Nanobody design against ribosomal protein bS6

The target is small ribosomal subunit protein bS6.

Target sequence: MTVKSYDIVIVLDPRLTENNLKDLITKSKKVISSMGGEILTEDNWGLKKLAHPIKNNRDGFYYFIKSRLDVEKIDEIKYNIRVMEGILRISIIKSNVEVVK

Starting nanobody, numbered sequentially rather than by an antibody scheme: QVQLVESGGGLVQAGGTLKLSCAASGSISSMRNMAWYRQAPGKQRELVASILVVGIIDYADSVKGRFTISKDNAENTLYLRMNSLKPEDTAVYYCKAVLFRGGGYDDYWGQGTQVTVSS

Here is the predicted structure of the unmutated complex.
């Protein structure tokens, strides 16, 4: 079991109600925790423009999670979050301890 | 090896109810990551309902409040109860199971069962 720190960016459909957004974020964190993830920090990045439209959306609601994850569970975590209705994208990238400029 | 067999499709009038079953057999230790998909003629296959890890259940917006996904672990069977059916629900319904291997996953599909909703 190899556990490392990861940056997780979840992009949600901006047309969802506030309650639906909260519910999806809660479910996403439950997926992470259920597979041994340890959530370190989280941050609401809010509404941002997409470089390319996703499902006819030009904007997305961005939510950030820094978490320790088991490397072998990353694909399962991505799968379980990505398939939920209202999730436009999920990215999981190994955390870099260096601050880029 | 995982084998999935759907049943319970048929012809029903709008407003009606059907219950689909998906019997799973083979090397399945858990039915944790299973789903129902559907494909209407000339359209792409779309997700209808999922059972995810820790019992998280997710539905496509078009079926929320009308469809209920469930499973019976003792019978290795996934269900989809479809209420208030509409002609737009007409499609072939497929059962899907996903098994994860550290660094990848495999999809398993059933043969499908036809659901036809007449107006």
């Amino acid at each position: 079991m190899t556990v490392k720190s990861y940056d997780i960016v979840i992009v949600l459909d901006p047309r969802l109600t506030e309650n639906n957004l909260k519910d999806l974020i809660t479910k996403s964190k439950k997926v992470i925790s259920s597979m041994g993830g340890e959530i370190l920090t989280e941050d609401n990045w809010g509404l941002k423009k997409l470089a390319h439209p996703i499902k006819n959306n030009r904007d997305g609601f961005y939510y950030f999670i820094k978490s320790r994850l088991d490397v072998e569970k990353i694909d399962e975590i991505k799968y379980n979050i990505r398939v939920m209705e209202g999730i436009l994208r999920i990215s999981i990238i190994k955390s870099n301890v260096e601050v880029v400029k | 090896q995982v084998q999935l067999v759907e049943s319970g499709g048929g012809l029903v009038q709008a407003g009606g109810t059907l219950k689909l079953s998906c019997a799973a057999s083979g090397s399945i230790s858990s039915m944790r990551n299973m789903a129902w998909y559907r494909q209407a003629p000339g359209k792409q296959r779309e997700l209808v309902a999922s059972i995810l890890v820790v019992g998280i259940i997710d539905y496509a917006d078009s079926v929320k409040g009308r469809f209920t996904i469930s499973k019976d672990n003792a019978e290795n069977t996934l269900y989809l109860r479809m209420n208030s059916l509409k002609p737009e629900d007409t499609a072939v319904y497929y059962c899907k199971a996903v098994l994860f291997r550290g660094g990848g996953y495999d999809d398993y599909w059933g043969q499908g069962t036809q659901v036809t909703v007449s107006s």

All structures and binding effects described here are computed predictions, and none has been measured.

Problem 1. What does Val54→Thr do in the binder's CDR2? Solution. The variant is predicted to bind more weakly. Valine lightly brushes target Lys30 and Ser34, whereas threonine yields no reliable binding pose. The side chains are similar in shape, so the cost may come from placing a hydroxyl where it lacks a good partner. The starting nanobody remains the working design.

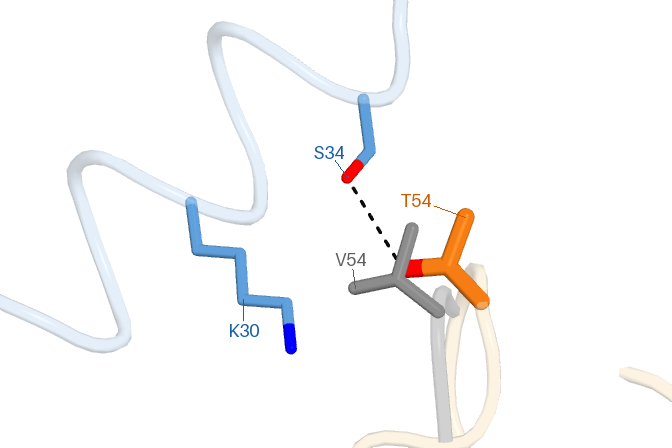
Val54→Thr near Lys30 and Ser34, with the old side chain gray, the new one orange and target residues blue. Here and below, any dashes link polar atoms that lie close in one sampled model; a bond that most other predictions lack is treated as absent in the text.

Problem 2. How does Gly103→Arg in CDR3 affect the design? Solution. Predicted binding is essentially unchanged. Glycine only grazes target Asp75, while arginine rests against target Val71 and makes a backbone hydrogen bond to Glu72. The position appears to have room for a long side chain, but added contacts need not bring a net gain. Gly103 stays.

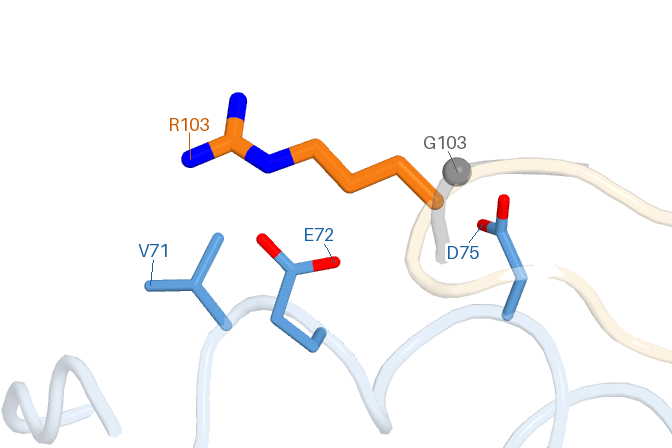
Gly103→Arg with target Val71, Glu72 and Asp75.

Problem 3. What follows from Leu52→Tyr in CDR2? Solution. The modelled interface deteriorates. Leucine lies against target Asn80, Val83 and Met84, a largely nonpolar patch where a helix gives way to a loop. With tyrosine, the complex cannot be placed with confidence. A long, rigid ring probably fits this patch less well than a compact aliphatic side chain, and leucine is retained.

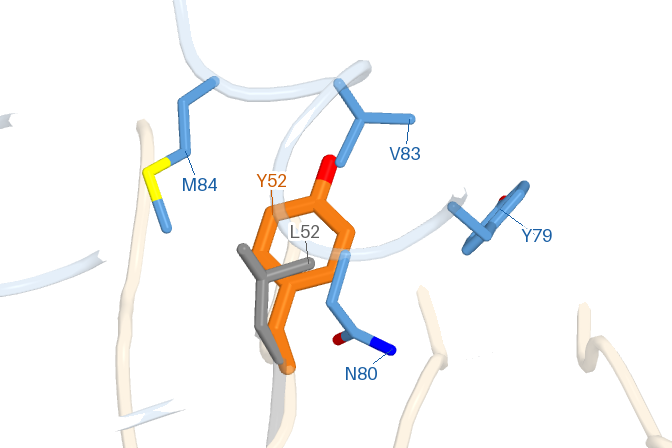
Leu52→Tyr with target Tyr79, Asn80, Val83 and Met84.

Problem 4. How does the binder respond to Tyr105→Asn in CDR3? Solution. The edit is predicted to improve binding. Tyrosine leans on target Tyr79, while asparagine has no lasting contact with the target. Elsewhere, binder Asn33 gains a hydrogen bond to target Glu76, and binder Phe100 gains packing against target Asp75. The ring at 105 seems dispensable, and in this setting its removal may let other residues settle more closely. Asn105 enters the working design.

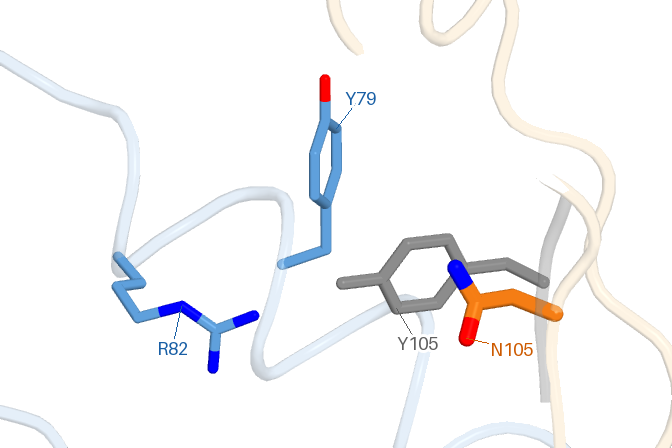
Tyr105→Asn with target Tyr79 and Arg82.

Problem 5. What is the effect of Val98→Ile in CDR3? Solution. This variant is predicted to bind much more weakly. Valine sits against the ring of target Tyr79, and isoleucine leaves the model without a dependable pose. Since the edit adds just one carbon and no polarity, the result suggests a snug fit with little room to spare. The working design keeps valine.

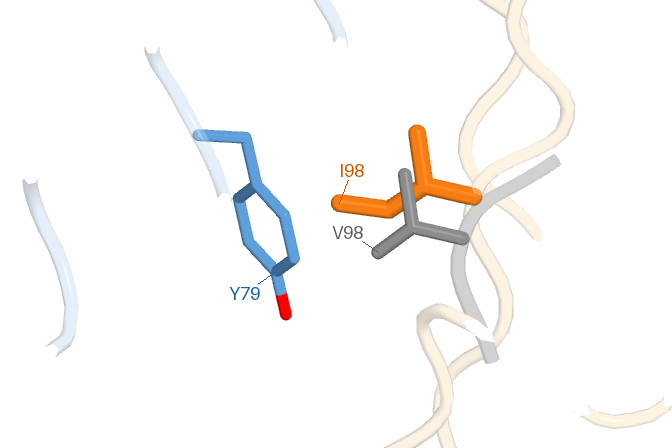
Val98→Ile beside target Tyr79.

Problem 6. What happens with Gly104→Pro in CDR3? Solution. The edit is predicted to impair binding. Glycine makes only glancing contact with target Asp75, and no convincing pose emerges with proline. Losing so light a contact explains little. More plausibly, the loop needs glycine's flexibility or its backbone NH, both of which proline removes. The edit is dropped.

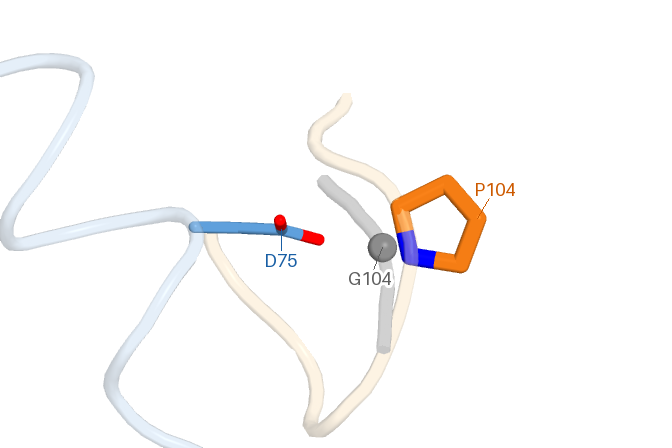
Gly104→Pro near target Asp75.

Problem 7. How does Phe100→Tyr in CDR3 fare? Solution. The modelled interface deteriorates sharply. Phenylalanine lies along a target helix, against Asp75, Glu76 and Tyr79, but the tyrosine variant has no trustworthy pose. Its added hydroxyl may crowd the helix or become buried without a hydrogen-bond partner. Even beside acidic residues, a nonpolar ring can be the better fit, and Phe100 stays.

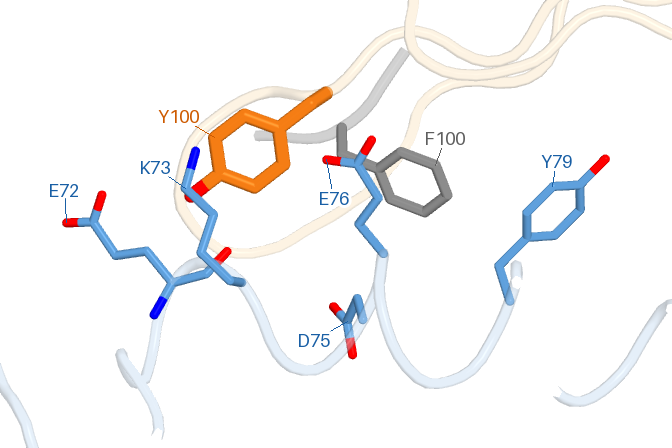
Phe100→Tyr laid onto the earlier design's pose, with target Glu72, Lys73, Asp75, Glu76 and Tyr79.

Problem 8. What comes of Asn33→Gly/Ser50→Arg, in CDR1 and CDR2 respectively? Solution. Together they are predicted to impair binding severely. Asn33 hydrogen-bonds to target Glu76 and Asn80 and rests on Tyr79, while Ser50 just reaches target Val83. The variant cannot be positioned reliably. Glycine gives up the side-chain bonds and arginine adds bulk and charge near a nonpolar residue, but their separate effects are unknown. Neither edit is kept.

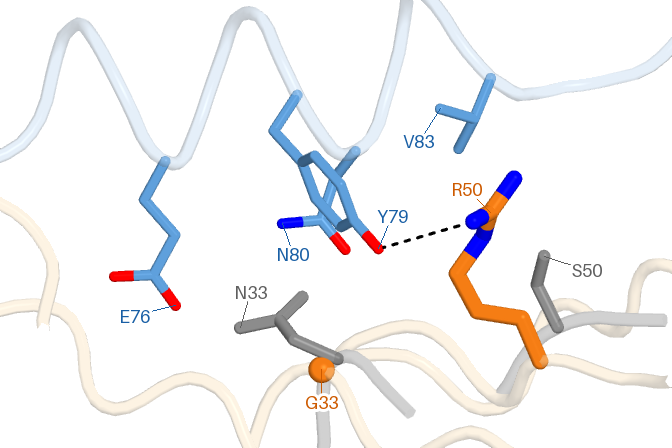
Asn33→Gly/Ser50→Arg with target Glu76, Tyr79, Asn80 and Val83.

Problem 9. What does Asn33→Arg do on its own? Solution. Much weaker binding is predicted. Arginine could in principle pair with target Glu76, yet no credible pose replaces the one in which asparagine links Glu76 and Asn80. The site seems to call for a short amide, able to both donate and accept hydrogen bonds at close range. Asn33 remains.

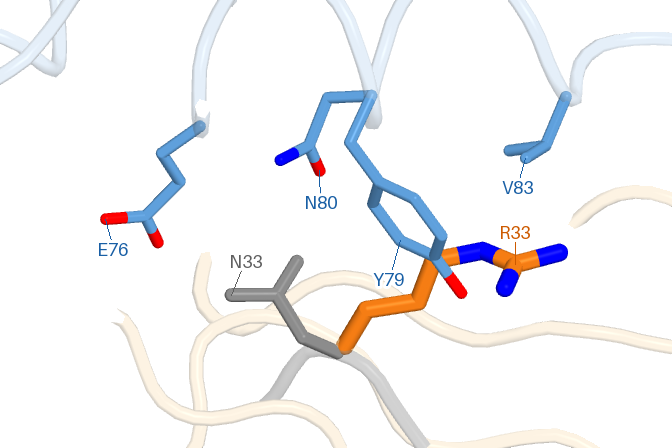
Asn33→Arg laid onto the earlier design's pose, with target Glu76, Tyr79, Asn80 and Val83.

Problem 10. How does Val53→Thr in CDR2 change things? Solution. The variant is predicted to bind more weakly. Valine nestles among target Val31, Met35 and Asn80, with a backbone hydrogen bond to Asn80. With threonine, the pose becomes uncertain. The backbone could still form that bond, so the likelier problem is a hydroxyl facing the nonpolar Val31 and Met35. Valine is retained.

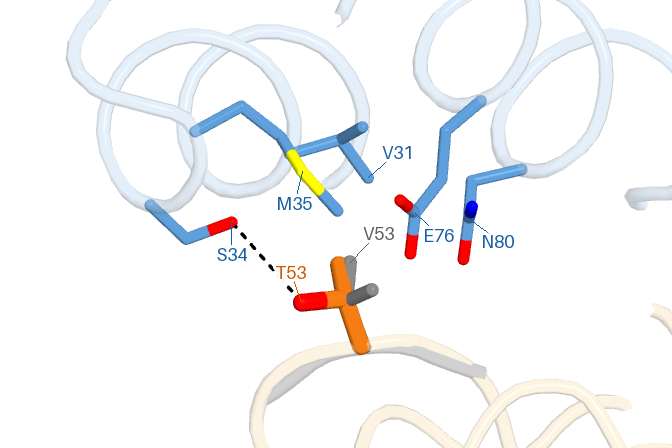
Val53→Thr with target Val31, Ser34, Met35, Glu76 and Asn80.

Problem 11. What results from Val54→Ala/Asp58→Pro, both in CDR2? Solution. The variant is predicted to bind much more tightly. In the working design, Val54 packs against target Lys30 and Ser34, and alanine keeps only the Lys30 contact. Asp58 rests on target Met84 and hydrogen-bonds to the backbone of Glu85, though close to that residue's negative charge. Proline loses both the bond and the repulsion, merely skimming target Val83 and Met84. Binder Ile56 also gains contact with Met84, while binder Asp61 loses its packing on Glu85. This comparison alone cannot assign the gain to either edit, and both are carried forward.

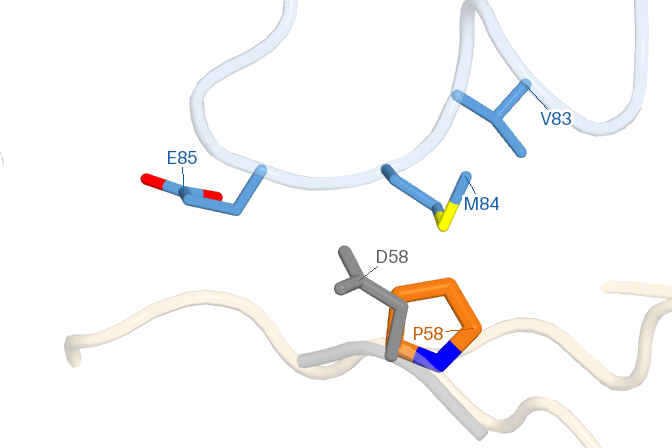
The Asp58→Pro edit with target Val83, Met84 and Glu85.

Problem 12. What does the reversal Asn105→Tyr do now? Solution. The modelled interface is about as good as before. Asparagine has no persistent target contact, and the restored tyrosine only brushes target Arg82 instead of returning to Tyr79. The earlier advantage of asparagine therefore seems to depend on the rest of the binder. Asn105 stays in the working design.

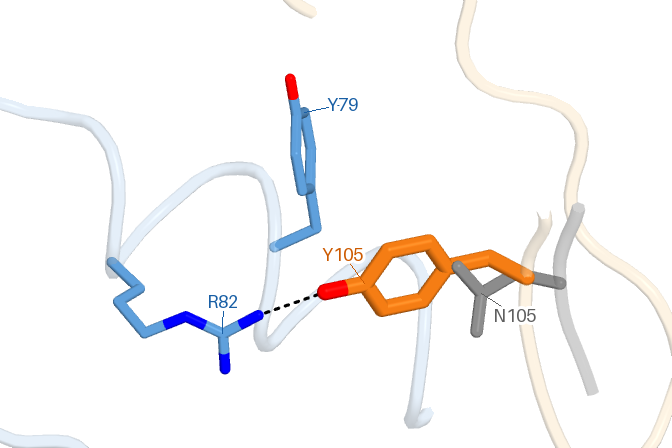
Asn105→Tyr with target Tyr79 and Arg82.

Problem 13. What is the outcome of Ile56→Phe in CDR2? Solution. The edit is predicted to impair binding. Isoleucine touches target Lys27 and Met84. Phenylalanine keeps Lys27 but trades Met84 for Lys30 and Val31, all on the same target helix as Lys27. The contacts alone do not explain the decline, though a broad ring may seat the loop less well. Isoleucine is kept.

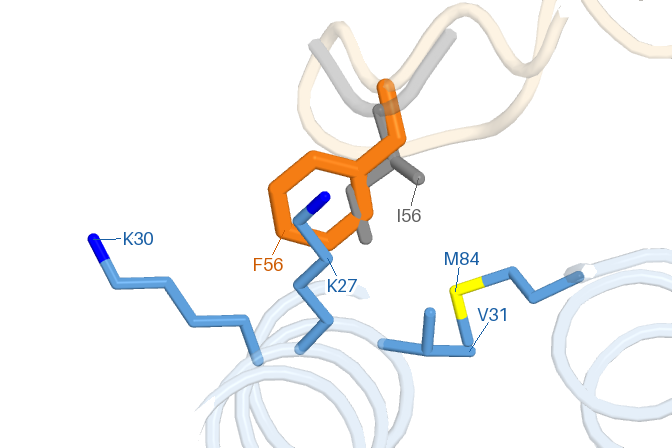
Ile56→Phe with target Lys27, Lys30, Val31 and Met84.

Problem 14. How does the reversal Pro58→Asp play out? Solution. The modelled interface improves. In place of proline's faint contacts, aspartate again packs against target Met84 and hydrogen-bonds to the Glu85 backbone. Binder Leu52 gains contact with target Met84, binder Val53 reaches target Glu76, and binder Ile56 shifts from Met84 to target Lys30. This becomes the working design. It differs from the design before variant 11 only by Val54→Ala, which isolates alanine as the source of that large predicted gain. A smaller nonpolar side chain perhaps lets CDR2 sit more comfortably against the helix.

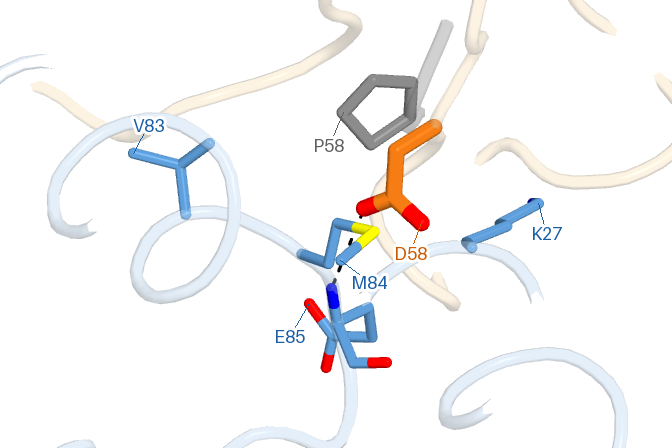
Pro58→Asp with target Lys27, Val83, Met84 and Glu85.

Problem 15. What does Asp58→Glu do at the same position? Solution. Weaker binding is predicted. Glutamate preserves the contact with target Met84 and the bond to the Glu85 backbone, and adds a salt bridge to target Lys27. Binder Gly104 also gains a backbone hydrogen bond to target Asp75. However, binder Leu52, Val53 and Asp61 lose their packing on target Met84, Glu76 and Glu85, respectively. The longer side chain may displace CDR2 at a cost the salt bridge cannot repay. Aspartate stays.

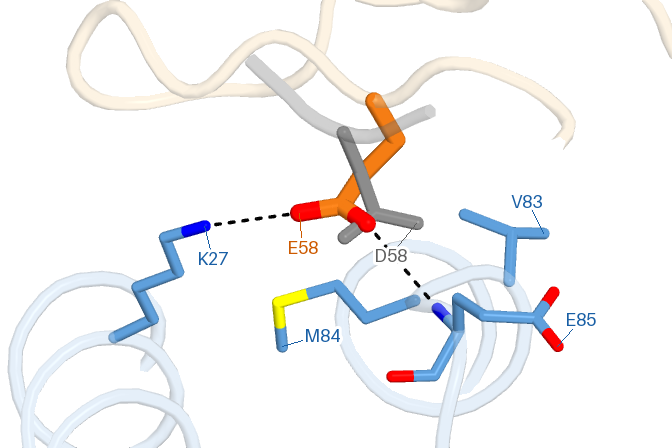
Asp58→Glu with target Lys27, Val83, Met84 and Glu85.

Problem 16. How does Asp58→Arg compare? Solution. It is predicted to impair binding. Arginine hydrogen-bonds to the backbone of target Val83, giving up aspartate's contacts with Met84 and Glu85. Binder Gly104 again bonds to target Asp75, but binder Leu52 comes away from target Asn80 and Met84, and binder Val53 from Glu76. Longer side chains of either charge thus appear to disturb the neighboring packing, and Asp58 is kept.

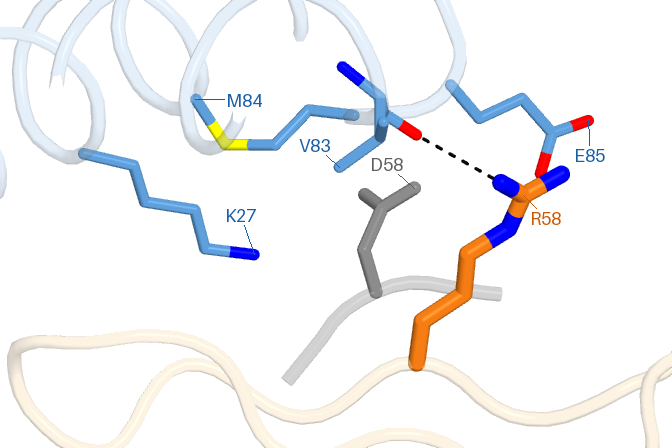
Asp58→Arg with target Lys27, Val83, Met84 and Glu85.

The best design overall is variant 14, which carries Val54→Ala/Tyr105→Asn relative to the start. It is predicted to bind much more tightly than the starting nanobody, with moderate confidence in the modelled interface.

Final sequence: QVQLVESGGGLVQAGGTLKLSCAASGSISSMRNMAWYRQAPGKQRELVASILVAGIIDYADSVKGRFTISKDNAENTLYLRMNSLKPEDTAVYYCKAVLFRGGGNDDYWGQGTQVTVSS

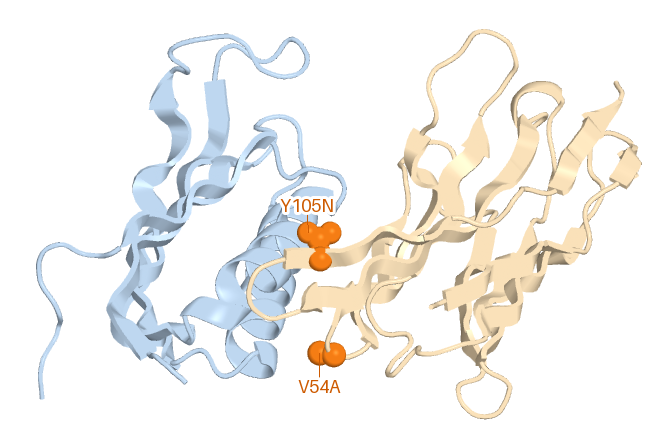
The final complex, with the target pale blue, the binder pale orange and the side chains changed by Val54→Ala/Tyr105→Asn as orange spheres.

Against bS6, the predictions favor a close fit to the helices bearing Lys27 to Met35 and Glu72 to Val83, and to the loop at Met84 and Glu85. In CDR1, the binder's short amide at Asn33 bonds to target Glu76 and Asn80, while binder Arg32, never varied here, forms a salt bridge with Glu76. In CDR2, aliphatic Leu52, Val53 and Ile56 cover the nonpolar patch around target Val31, Met35, Val83 and Met84 and the nearby lysines. Small Ala54 suits the spot beside target Lys30, and short, acidic Asp58 reaches the target's Glu85 backbone. In CDR3, compact Val98 and the plain ring of Phe100 meet target Tyr79, with glycine preferred to proline at 104. Binder positions 103 and 105 are more forgiving.

The predictions argue against hydroxyls at binder positions 53, 54 and 100, larger side chains at 33, 52, 56, 58 and 98, and new charge pairs that come at the expense of existing packing.